The target is the chaperone NapD from Gammaproteobacteria: MNICSAIVHAKPEMAGVVRTDLERFPGVEIHGGVEEGKLIVTLEGENDDALADTMAEFNDVTGVINTVMIYHYCAEESADEEVSK

The starting antibody Fv, with its heavy and light chains each numbered sequentially: VH: EVQLVQSGAEVKKPGSSVKVSCKASGYTLSNYAISWVRQAPGQGLEWMGVIDFTSGRTNYAQKFQGRVTITADESTSTAYMELSSLRSEDTAVYYCARHPILGPEFVTYWGQGTLVTVSS VL: NFMLTQPHSVSESPGKTVTISCTRSSGNIARFAVQWYQQRPGSAPTTVIYENDERPSGVPDRFSGSIDSSSNSASLTISGLKTEDEADYYCQSHSLSSGSDVFGGGTKLTVL

In silico complex, binder last:
């Protein structure tokens, strides 16, 4: 499971609609910035290609100006994950 | 105010190892990474690797794979970088840098640097 | 993987404006946040621009950043140059495929 954080810049007057449309993507969470039109999002995907594809689709959402990746990381390393492999 | 404080300068012999510490202070979100970047005398910045501070997941530059180990101790807010099999070309200033992953402000903060001199 | 190419050096007089370029060799520079670091002689780097065009608190507004998608480059612009701006400047971006930070080669700014 791969995760990245990104900023989705939206036209300020459309930020609420953009938030709603982005939340429909599987593995997407909005962490703030809607009022500024600078949406802080995380994307989950099976691999880096899936993340790249989803991020590219954000640019097709009406009201999105651009999408900028901030950082890439894996979120599922934990001590509680059983060593079953 | 985020502050990164690194351990002091070291003089090492070829073939030995060095372990540099980087202690982070100031309250920040737990979602950040610590990277290690070195700078040989008169040269540019060279990325060595990164650790996700809370999960312990690491990624290393191919050049250093097998010689570098980056670890973290969340209880003391300290990251460590260990470089083994030292050679004269490893003489450099070693920096840690903190990268916020989830914001709200994505500013990278740098440690003061640690000079490691490798000489016979 | 990709490279970030910067001019090796630039110089300009106090009060003038300089622009330092940072060109990405492959992939789209606009898709990944660009940081700019200032490193004065004998000091650690400090962030002067993050997220392409944002300034950290305490960085004067004469520092600005921009992206030009057509040339696949980022730029750091410093207006009203002061002698204290004499430093090395590095751009930095992230590689999704390798999960690594990539630095430009650095630009020495001389203020004459």
């Amino acid at each position: 499971m791969n995760i990245c954080s990104a900023i989705v810049h939206a036209k300020p007057e459309m930020a609420g609609v953009v938030r709603t449309d982005l939340e429909r993507f599987p593995g997407v969470e909005i962490h703030g910035g809607v009022e500024e039109g600078k949406l802080i999002v995380t994307l989950e995907g099976e691999n880096d290609d899936a993340l790249a594809d989803t991020m590219a689709e954000f640019n097709d959402v009406t009201g999105v100006i651009n999408t900028v990746m901030i950082y890439h990381y894996c979120a599922e390393e934990s001590a509680d994950e059983e060593v079953s492999k | 105010e985020v502050q990164l404080v690194q351990s002091g300068a070291e003089v090492k012999k070829p073939g030995s190892s060095v372990k540099v510490s980087c202690k982070a202070s100031g309250y920040t979100l737990s979602n950040y990474a610590i990277s290690w970047v070195r700078q040989a005398p008169g040269q540019g910045l060279e990325w060595m690797g990164v650790i996700d501070f809370t999960s312990g997941r690491t990624n290393y530059a191919q050049k250093f794979q097998g010689r570098v180990t980056i670890t973290a101790d969340e209880s003391t807010s300290t990251a460590y970088m260990e470089l083994s099999s030292l050679r004269s070309e490893d003489t450099a200033v070693y920096y840690c840098a903190r990268h916020p992953i989830l914001g709200p402000e994505f500013v990278t903060y740098w440690g003061q640097g640690t000079l490691v001199t490798v000489s016979s | 993987n990709f490279m970030l190419t910067q001019p090796h050096s630039v110089s300009e007089s106090p009060g003038k404006t300089v622009t330092i370029s940072c060109t990405r060799s492959s992939g789209n520079i606009a898709r990944f946040a660009v940081q700019w670091y200032q490193q004065r002689p004998g000091s650690a780097p400090t962030t002067v621009i993050y997220e392409n065009d944002e300034r950290p608190s305490g960085v004067p507004d004469r520092f600005s950043g921009s992206i030009d998608s057509s040339s696949n480059s980022a730029s750091l612009t410093i207006s009203g140059l002061k002698t204290e701006d004499e430093a090395d400047y590095y751009c930095q971006s992230h590689s999704l495929s390798s999960g690594s930070d990539v630095f430009g080669g650095g630009t020495k700014l001389t203020v004459l």

Nothing here has been measured: every structure and binding outcome is a computed prediction.

Would heavy R57V/I101Y make the binder better? Probably not; it looks worse. In the starting design, heavy R57 lies against NapD's C74 and forms a salt bridge with its E77. Heavy I101 hydrogen-bonds through its backbone to target S5 and rests against Y71 and Y73. Valine removes a charge and tyrosine adds bulk, but the variant cannot be placed reliably on the target, and neither mutation can be blamed alone. The starting design remains the current lead.

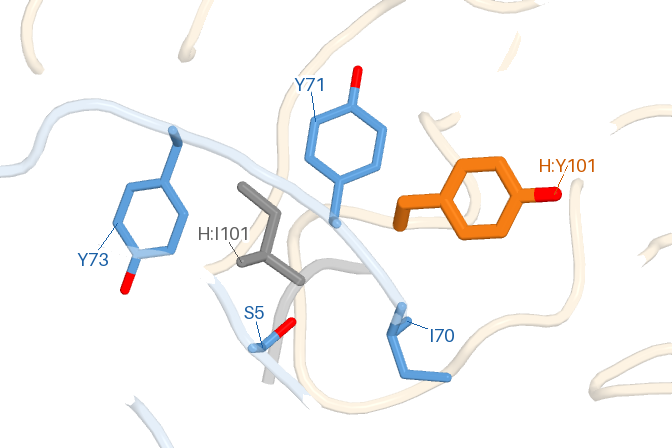
Heavy I101Y is overlaid on the earlier pose near target S5, I70, Y71 and Y73, with the old side chain gray, the new one orange and target residues blue. Here and below, any dashes link polar atoms that lie close in one sampled model; the description keeps to bonds found in a majority of the models.

True or false: light S98R would cost the binder some of its predicted binding. False; it is predicted to gain. The serine, in CDR-L3, has no stable partner, while arginine just grazes target D48. Elsewhere, heavy L102 meets target H31, and heavy R57 trades its salt bridge for contact with target A75. A positive charge may suit the nearby acidic D48 and E76 of NapD, though so faint a contact explains little. S98R joins the current lead.

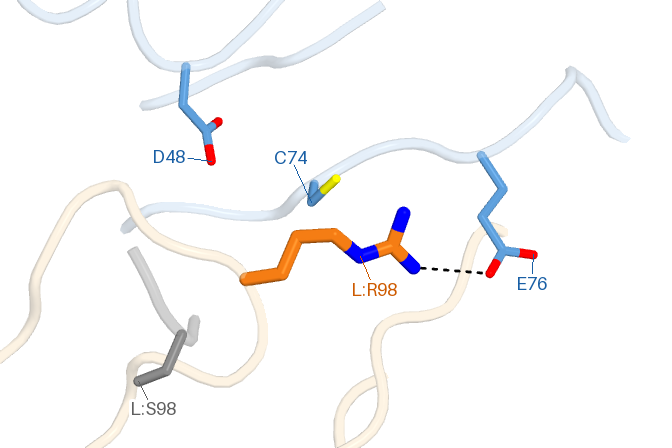
Light S98R is shown with target D48, C74 and E76.

How would light R31L change the binder's engagement with the target? It strengthens the modelled engagement. Both residues make the same backbone-to-backbone hydrogen bond with target M69, so that link does not need arginine. The new packing appears elsewhere, between light L96 and target M55 and between heavy L102 and target T42. A shorter, uncharged side chain in CDR-L1 may let the interface settle more snugly. The mutation is kept.

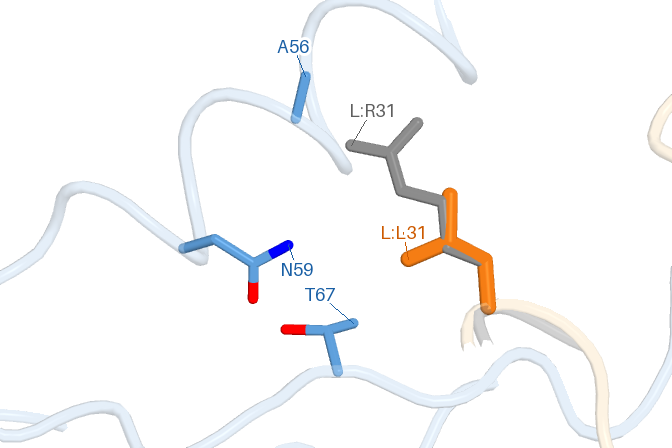
Light R31L is shown with target A56, N59 and T67.

If the light G99Q variant were made, would it be expected to lose grip? No, its predicted grip stays about the same. The CDR-L3 glycine only brushes target H72, and glutamine finds no lasting partner, suggesting that this side chain has little to do. The recent contacts with target T42 and M55 disappear without evident cost. The current lead keeps its glycine.

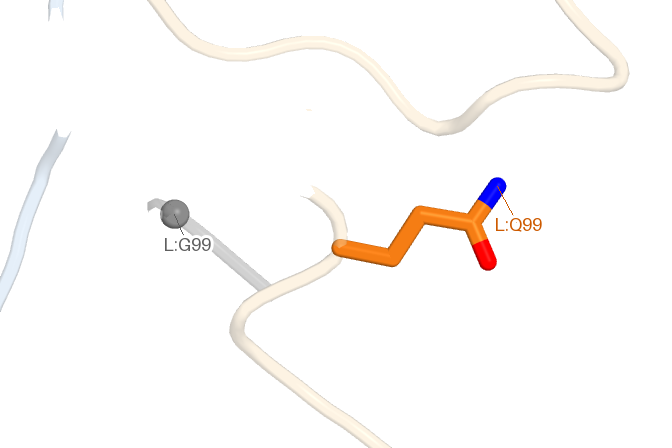
Light G99Q is shown with the old binder overlaid on the new pose and no target residue close enough to draw.

What would you expect from heavy T54V? Expect roughly unchanged binding. This CDR-H2 mutation replaces a hydroxyl with a methyl group, but neither residue touches NapD consistently, so the extra hydrophobic surface probably goes unused. Light L96 slips off target M55 and M69, and the mutation is left behind.

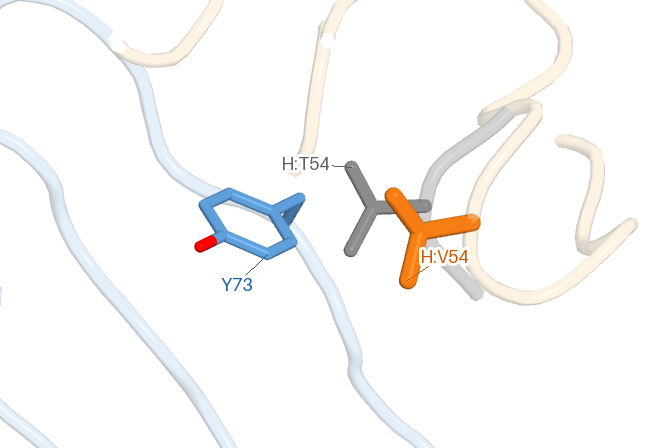
Heavy T54V is shown beside target Y73.

If we swap in heavy L102V, does the binder hold on any differently? Not really; the prediction is much as before. Leucine reaches from CDR-H3 to target H31 and T42, while the shorter valine reaches only H31. New contacts elsewhere, including heavy V50 with target Y71, may compensate. Leucine stays in the current lead.

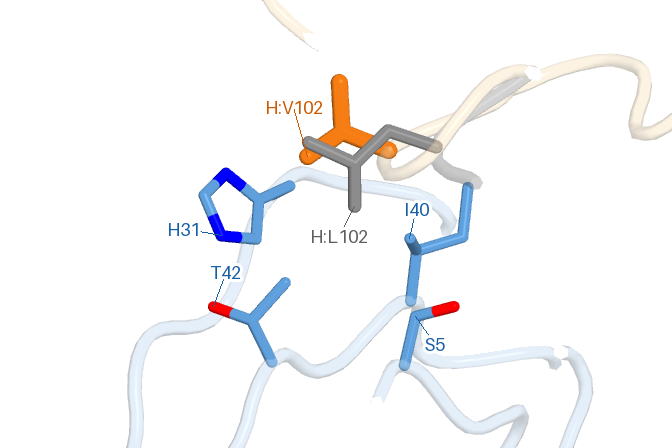
Heavy L102V is shown with target S5, H31, I40 and T42.

Would light F32H improve the binder? Probably not; it looks worse. Either ring lies against target M69, but the more polar histidine is plausibly a poorer partner for methionine's greasy side chain. The salt bridge between light E54 and target K38 also goes, and although light H94 gains contact with target H72, the design is dropped.

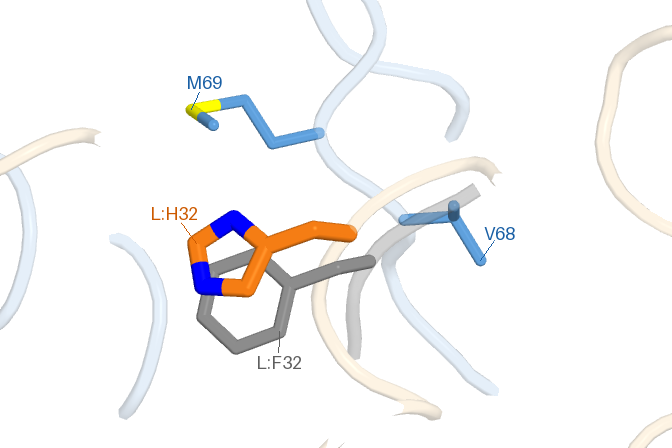
Light F32H is shown with target V68 and M69.

True or false: light F32P/E51T would cost the binder some predicted binding. True, and the computed loss is large. In the current lead, light F32 covers target M69, while light E51 touches target I7 and I70 and pairs with the charge of K38. The variant has no trustworthy pose. Proline could distort the loop that hydrogen-bonds to NapD's strand, and threonine cannot form a salt bridge, but their effects cannot be separated. Neither is kept.

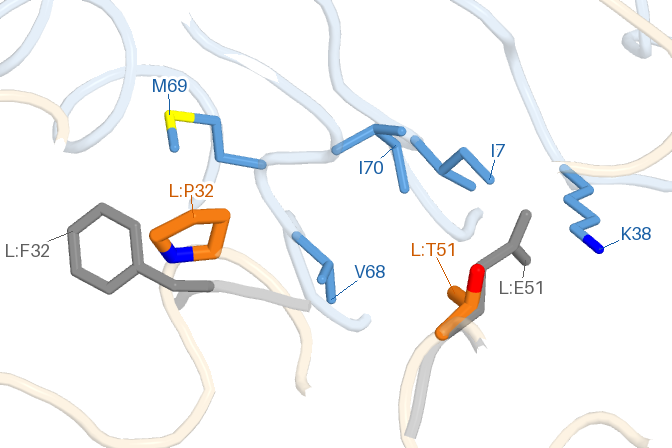
Light F32P/E51T is overlaid on the earlier pose near target I7, K38, V68, M69 and I70.

How would heavy S55W change engagement with NapD? It is predicted to strengthen it. Serine only skims the target loop residues C74, A75 and E77. Tryptophan instead lies against I3, T42, Y71 and Y73 on NapD's strands, where its broad ring probably buries nonpolar surface that serine cannot cover. The pose shifts, with heavy D52 moving from target Y73 to Y71. This design becomes the current lead.

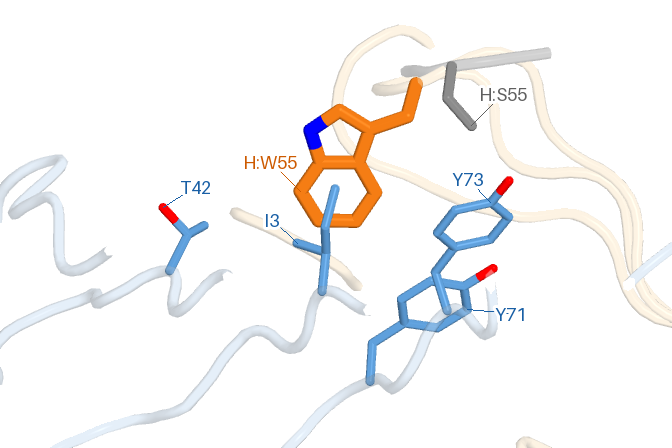
Heavy S55W is shown with target I3, T42, Y71 and Y73, with the old binder overlaid on the new pose.

If heavy L102H were made, would the binder lose grip in the model? Yes, its predicted grip loosens sharply. Histidine still touches target H31, as leucine does, but the pose moves. Heavy W55, P100 and I101 lose contact with target T42, I70 and Y71, respectively. Since valine is tolerated here in an earlier design, the likely trouble is histidine's polarity or ring shape. The current lead stands.

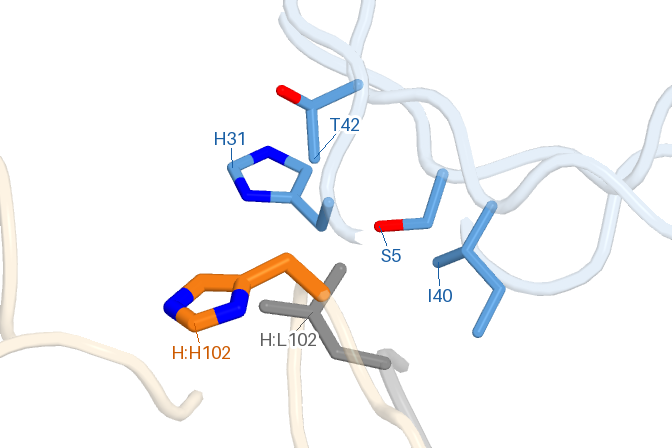
Heavy L102H is shown with target S5, H31, I40 and T42.

What would you expect from heavy R57F/light F32K? Expect much weaker binding, most likely. Phenylalanine preserves arginine's packing against target Y73 but cannot supply its hydrogen bond. Lysine still reaches target M69, yet puts a charge where a nonpolar ring was, and light H94 loses its packing against target M69 and I70. Either mutation or both could be responsible, and both are discarded.

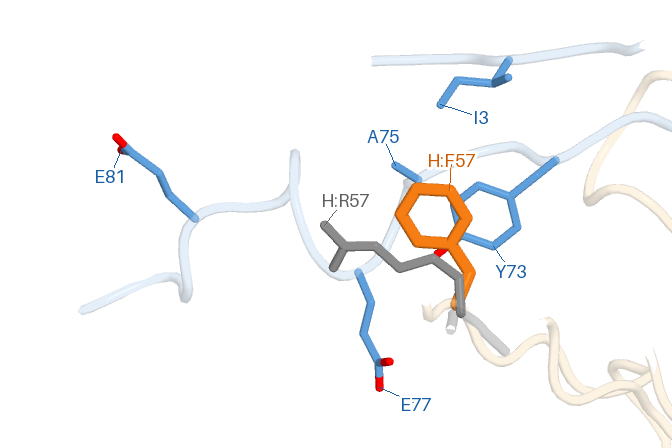
Heavy R57F is shown with target I3, Y73, A75, E77 and E81.

If we swap in light L31M/H94V, does the binder hold on any differently? Yes, it is predicted to hold on better. The flexible methionine keeps the backbone bond to target M69 and adds contact with M55 on a NapD helix. Valine stays against target M69 but gives up histidine's packing and hydrogen bond with I70. Heavy H99 now bonds to that target backbone instead and touches Y71. The pair is carried forward, with neither mutation's share isolated.

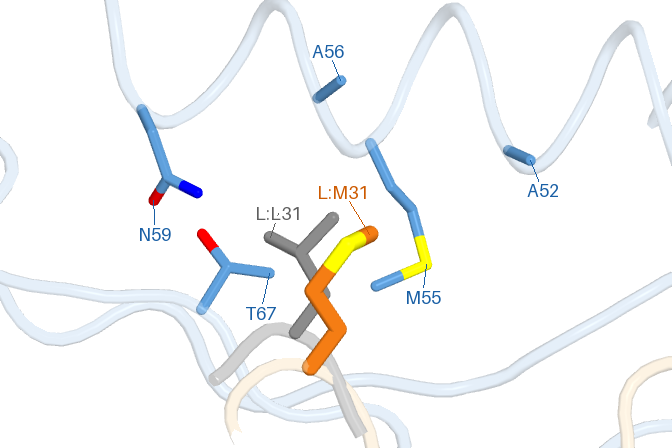
Light L31M is shown with target A52, M55, A56, N59 and T67.

Would heavy W55S make the binder better? Probably not; it looks worse. Going back to serine exchanges the packing against target I3, T42 and Y71 for a glancing touch on V83. The pose shifts, and heavy D52 and H99 lose their hydrogen bonds to target Y71 and I70. This supports the idea that the large ring steadies its surroundings, and tryptophan stays.

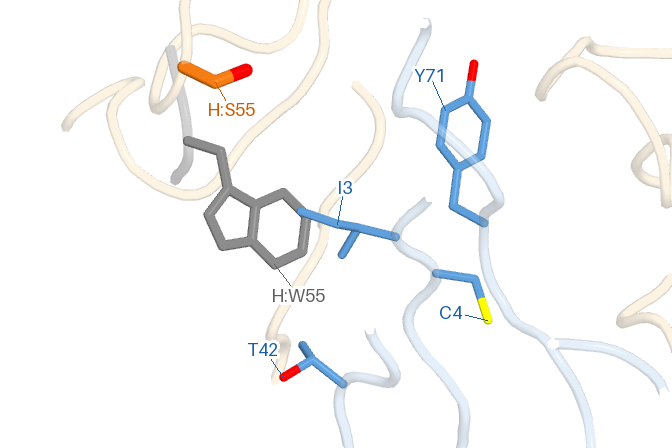
Heavy W55S is shown with target I3, C4, T42 and Y71.

True or false: light A33V/G99Q would cost some predicted binding. False; the model shows a gain. Valine retains alanine's contact with target V68 and backbone bond to M69, and its extra bulk now presses against M69 and I70. Glutamine loses glycine's faint touches on target H72 and C74, while nearby light L96 gains target L51 and A52, and the backbone of light S97 bonds to target H72. G99Q alone makes little difference in an earlier design, which hints at valine, but the background has since changed. Both enter the current lead.

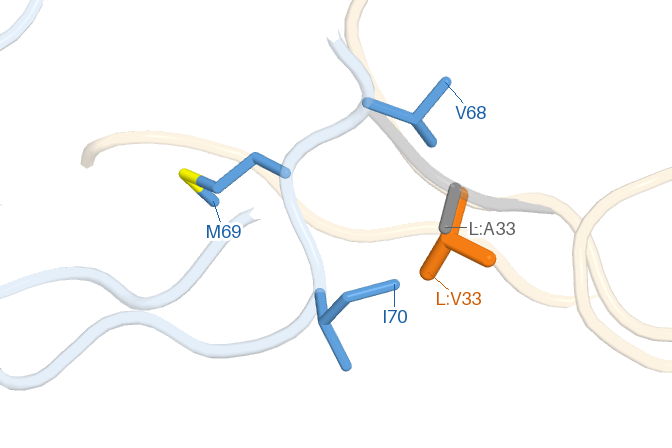
Light A33V is shown with target V68, M69 and I70.

How would light E51Y change engagement? It leaves predicted engagement about the same. Glutamate touches target I7 and forms a salt bridge with K38, whereas tyrosine spreads across I7, K38, V68 and I70. Light E54 takes over the salt bridge, which may help explain the even trade. The mutation is not adopted.

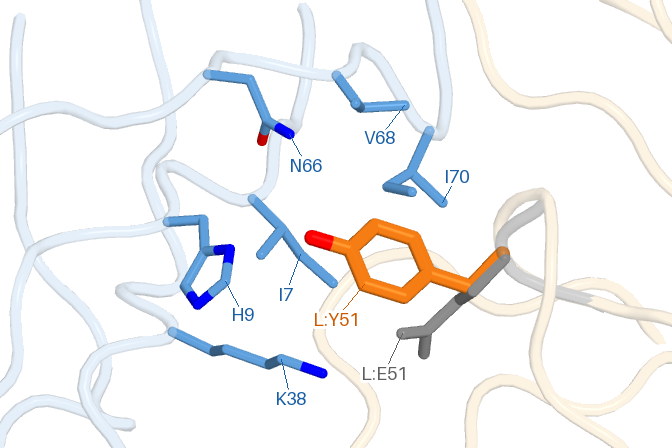
Light E51Y is shown with target I7, H9, K38, N66, V68 and I70.

The best design combines heavy S55W with light R31M/A33V/H94V/S98R/G99Q. Its interface is confidently modelled, and it is predicted to be far better than the start: VH: EVQLVQSGAEVKKPGSSVKVSCKASGYTLSNYAISWVRQAPGQGLEWMGVIDFTWGRTNYAQKFQGRVTITADESTSTAYMELSSLRSEDTAVYYCARHPILGPEFVTYWGQGTLVTVSS VL: NFMLTQPHSVSESPGKTVTISCTRSSGNIAMFVVQWYQQRPGSAPTTVIYENDERPSGVPDRFSGSIDSSSNSASLTISGLKTEDEADYYCQSVSLSRQSDVFGGGTKLTVL

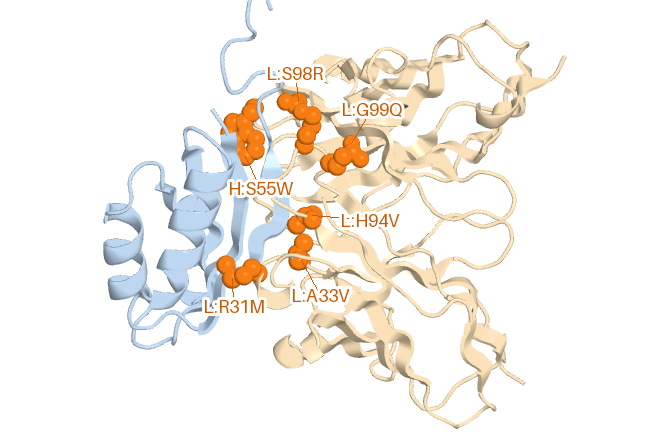
The final complex shows NapD in pale blue and the binder in pale orange, with side chains that differ from the start as orange spheres.

The predictions favor a binder that hydrogen-bonds along NapD's V68 to Y73 strand and surrounds it with nonpolar side chains. Light 31 and 33 supply backbone bonds to target M69, and methionine and valine there add packing. Between them, light 32 does best as phenylalanine, while light L96 reaches the neighboring helix. On the heavy chain, the models favor tryptophan at 55 over target I3, T42 and Y71, and an aliphatic residue at 102 against target H31.

The best design also retains the hydrogen bonds from heavy R57 to target Y73 and from the heavy I101 backbone to target S5, though neither position is tested alone. Target K38 can take its acidic partner from light 51 or 54. The predictions argue against histidine at light 32 or heavy 102, against shrinking heavy 55 to serine and, less certainly, against proline or lysine at light 32. Lone mutations with no steady contact, as at heavy 54 and light 99, appear to offer little.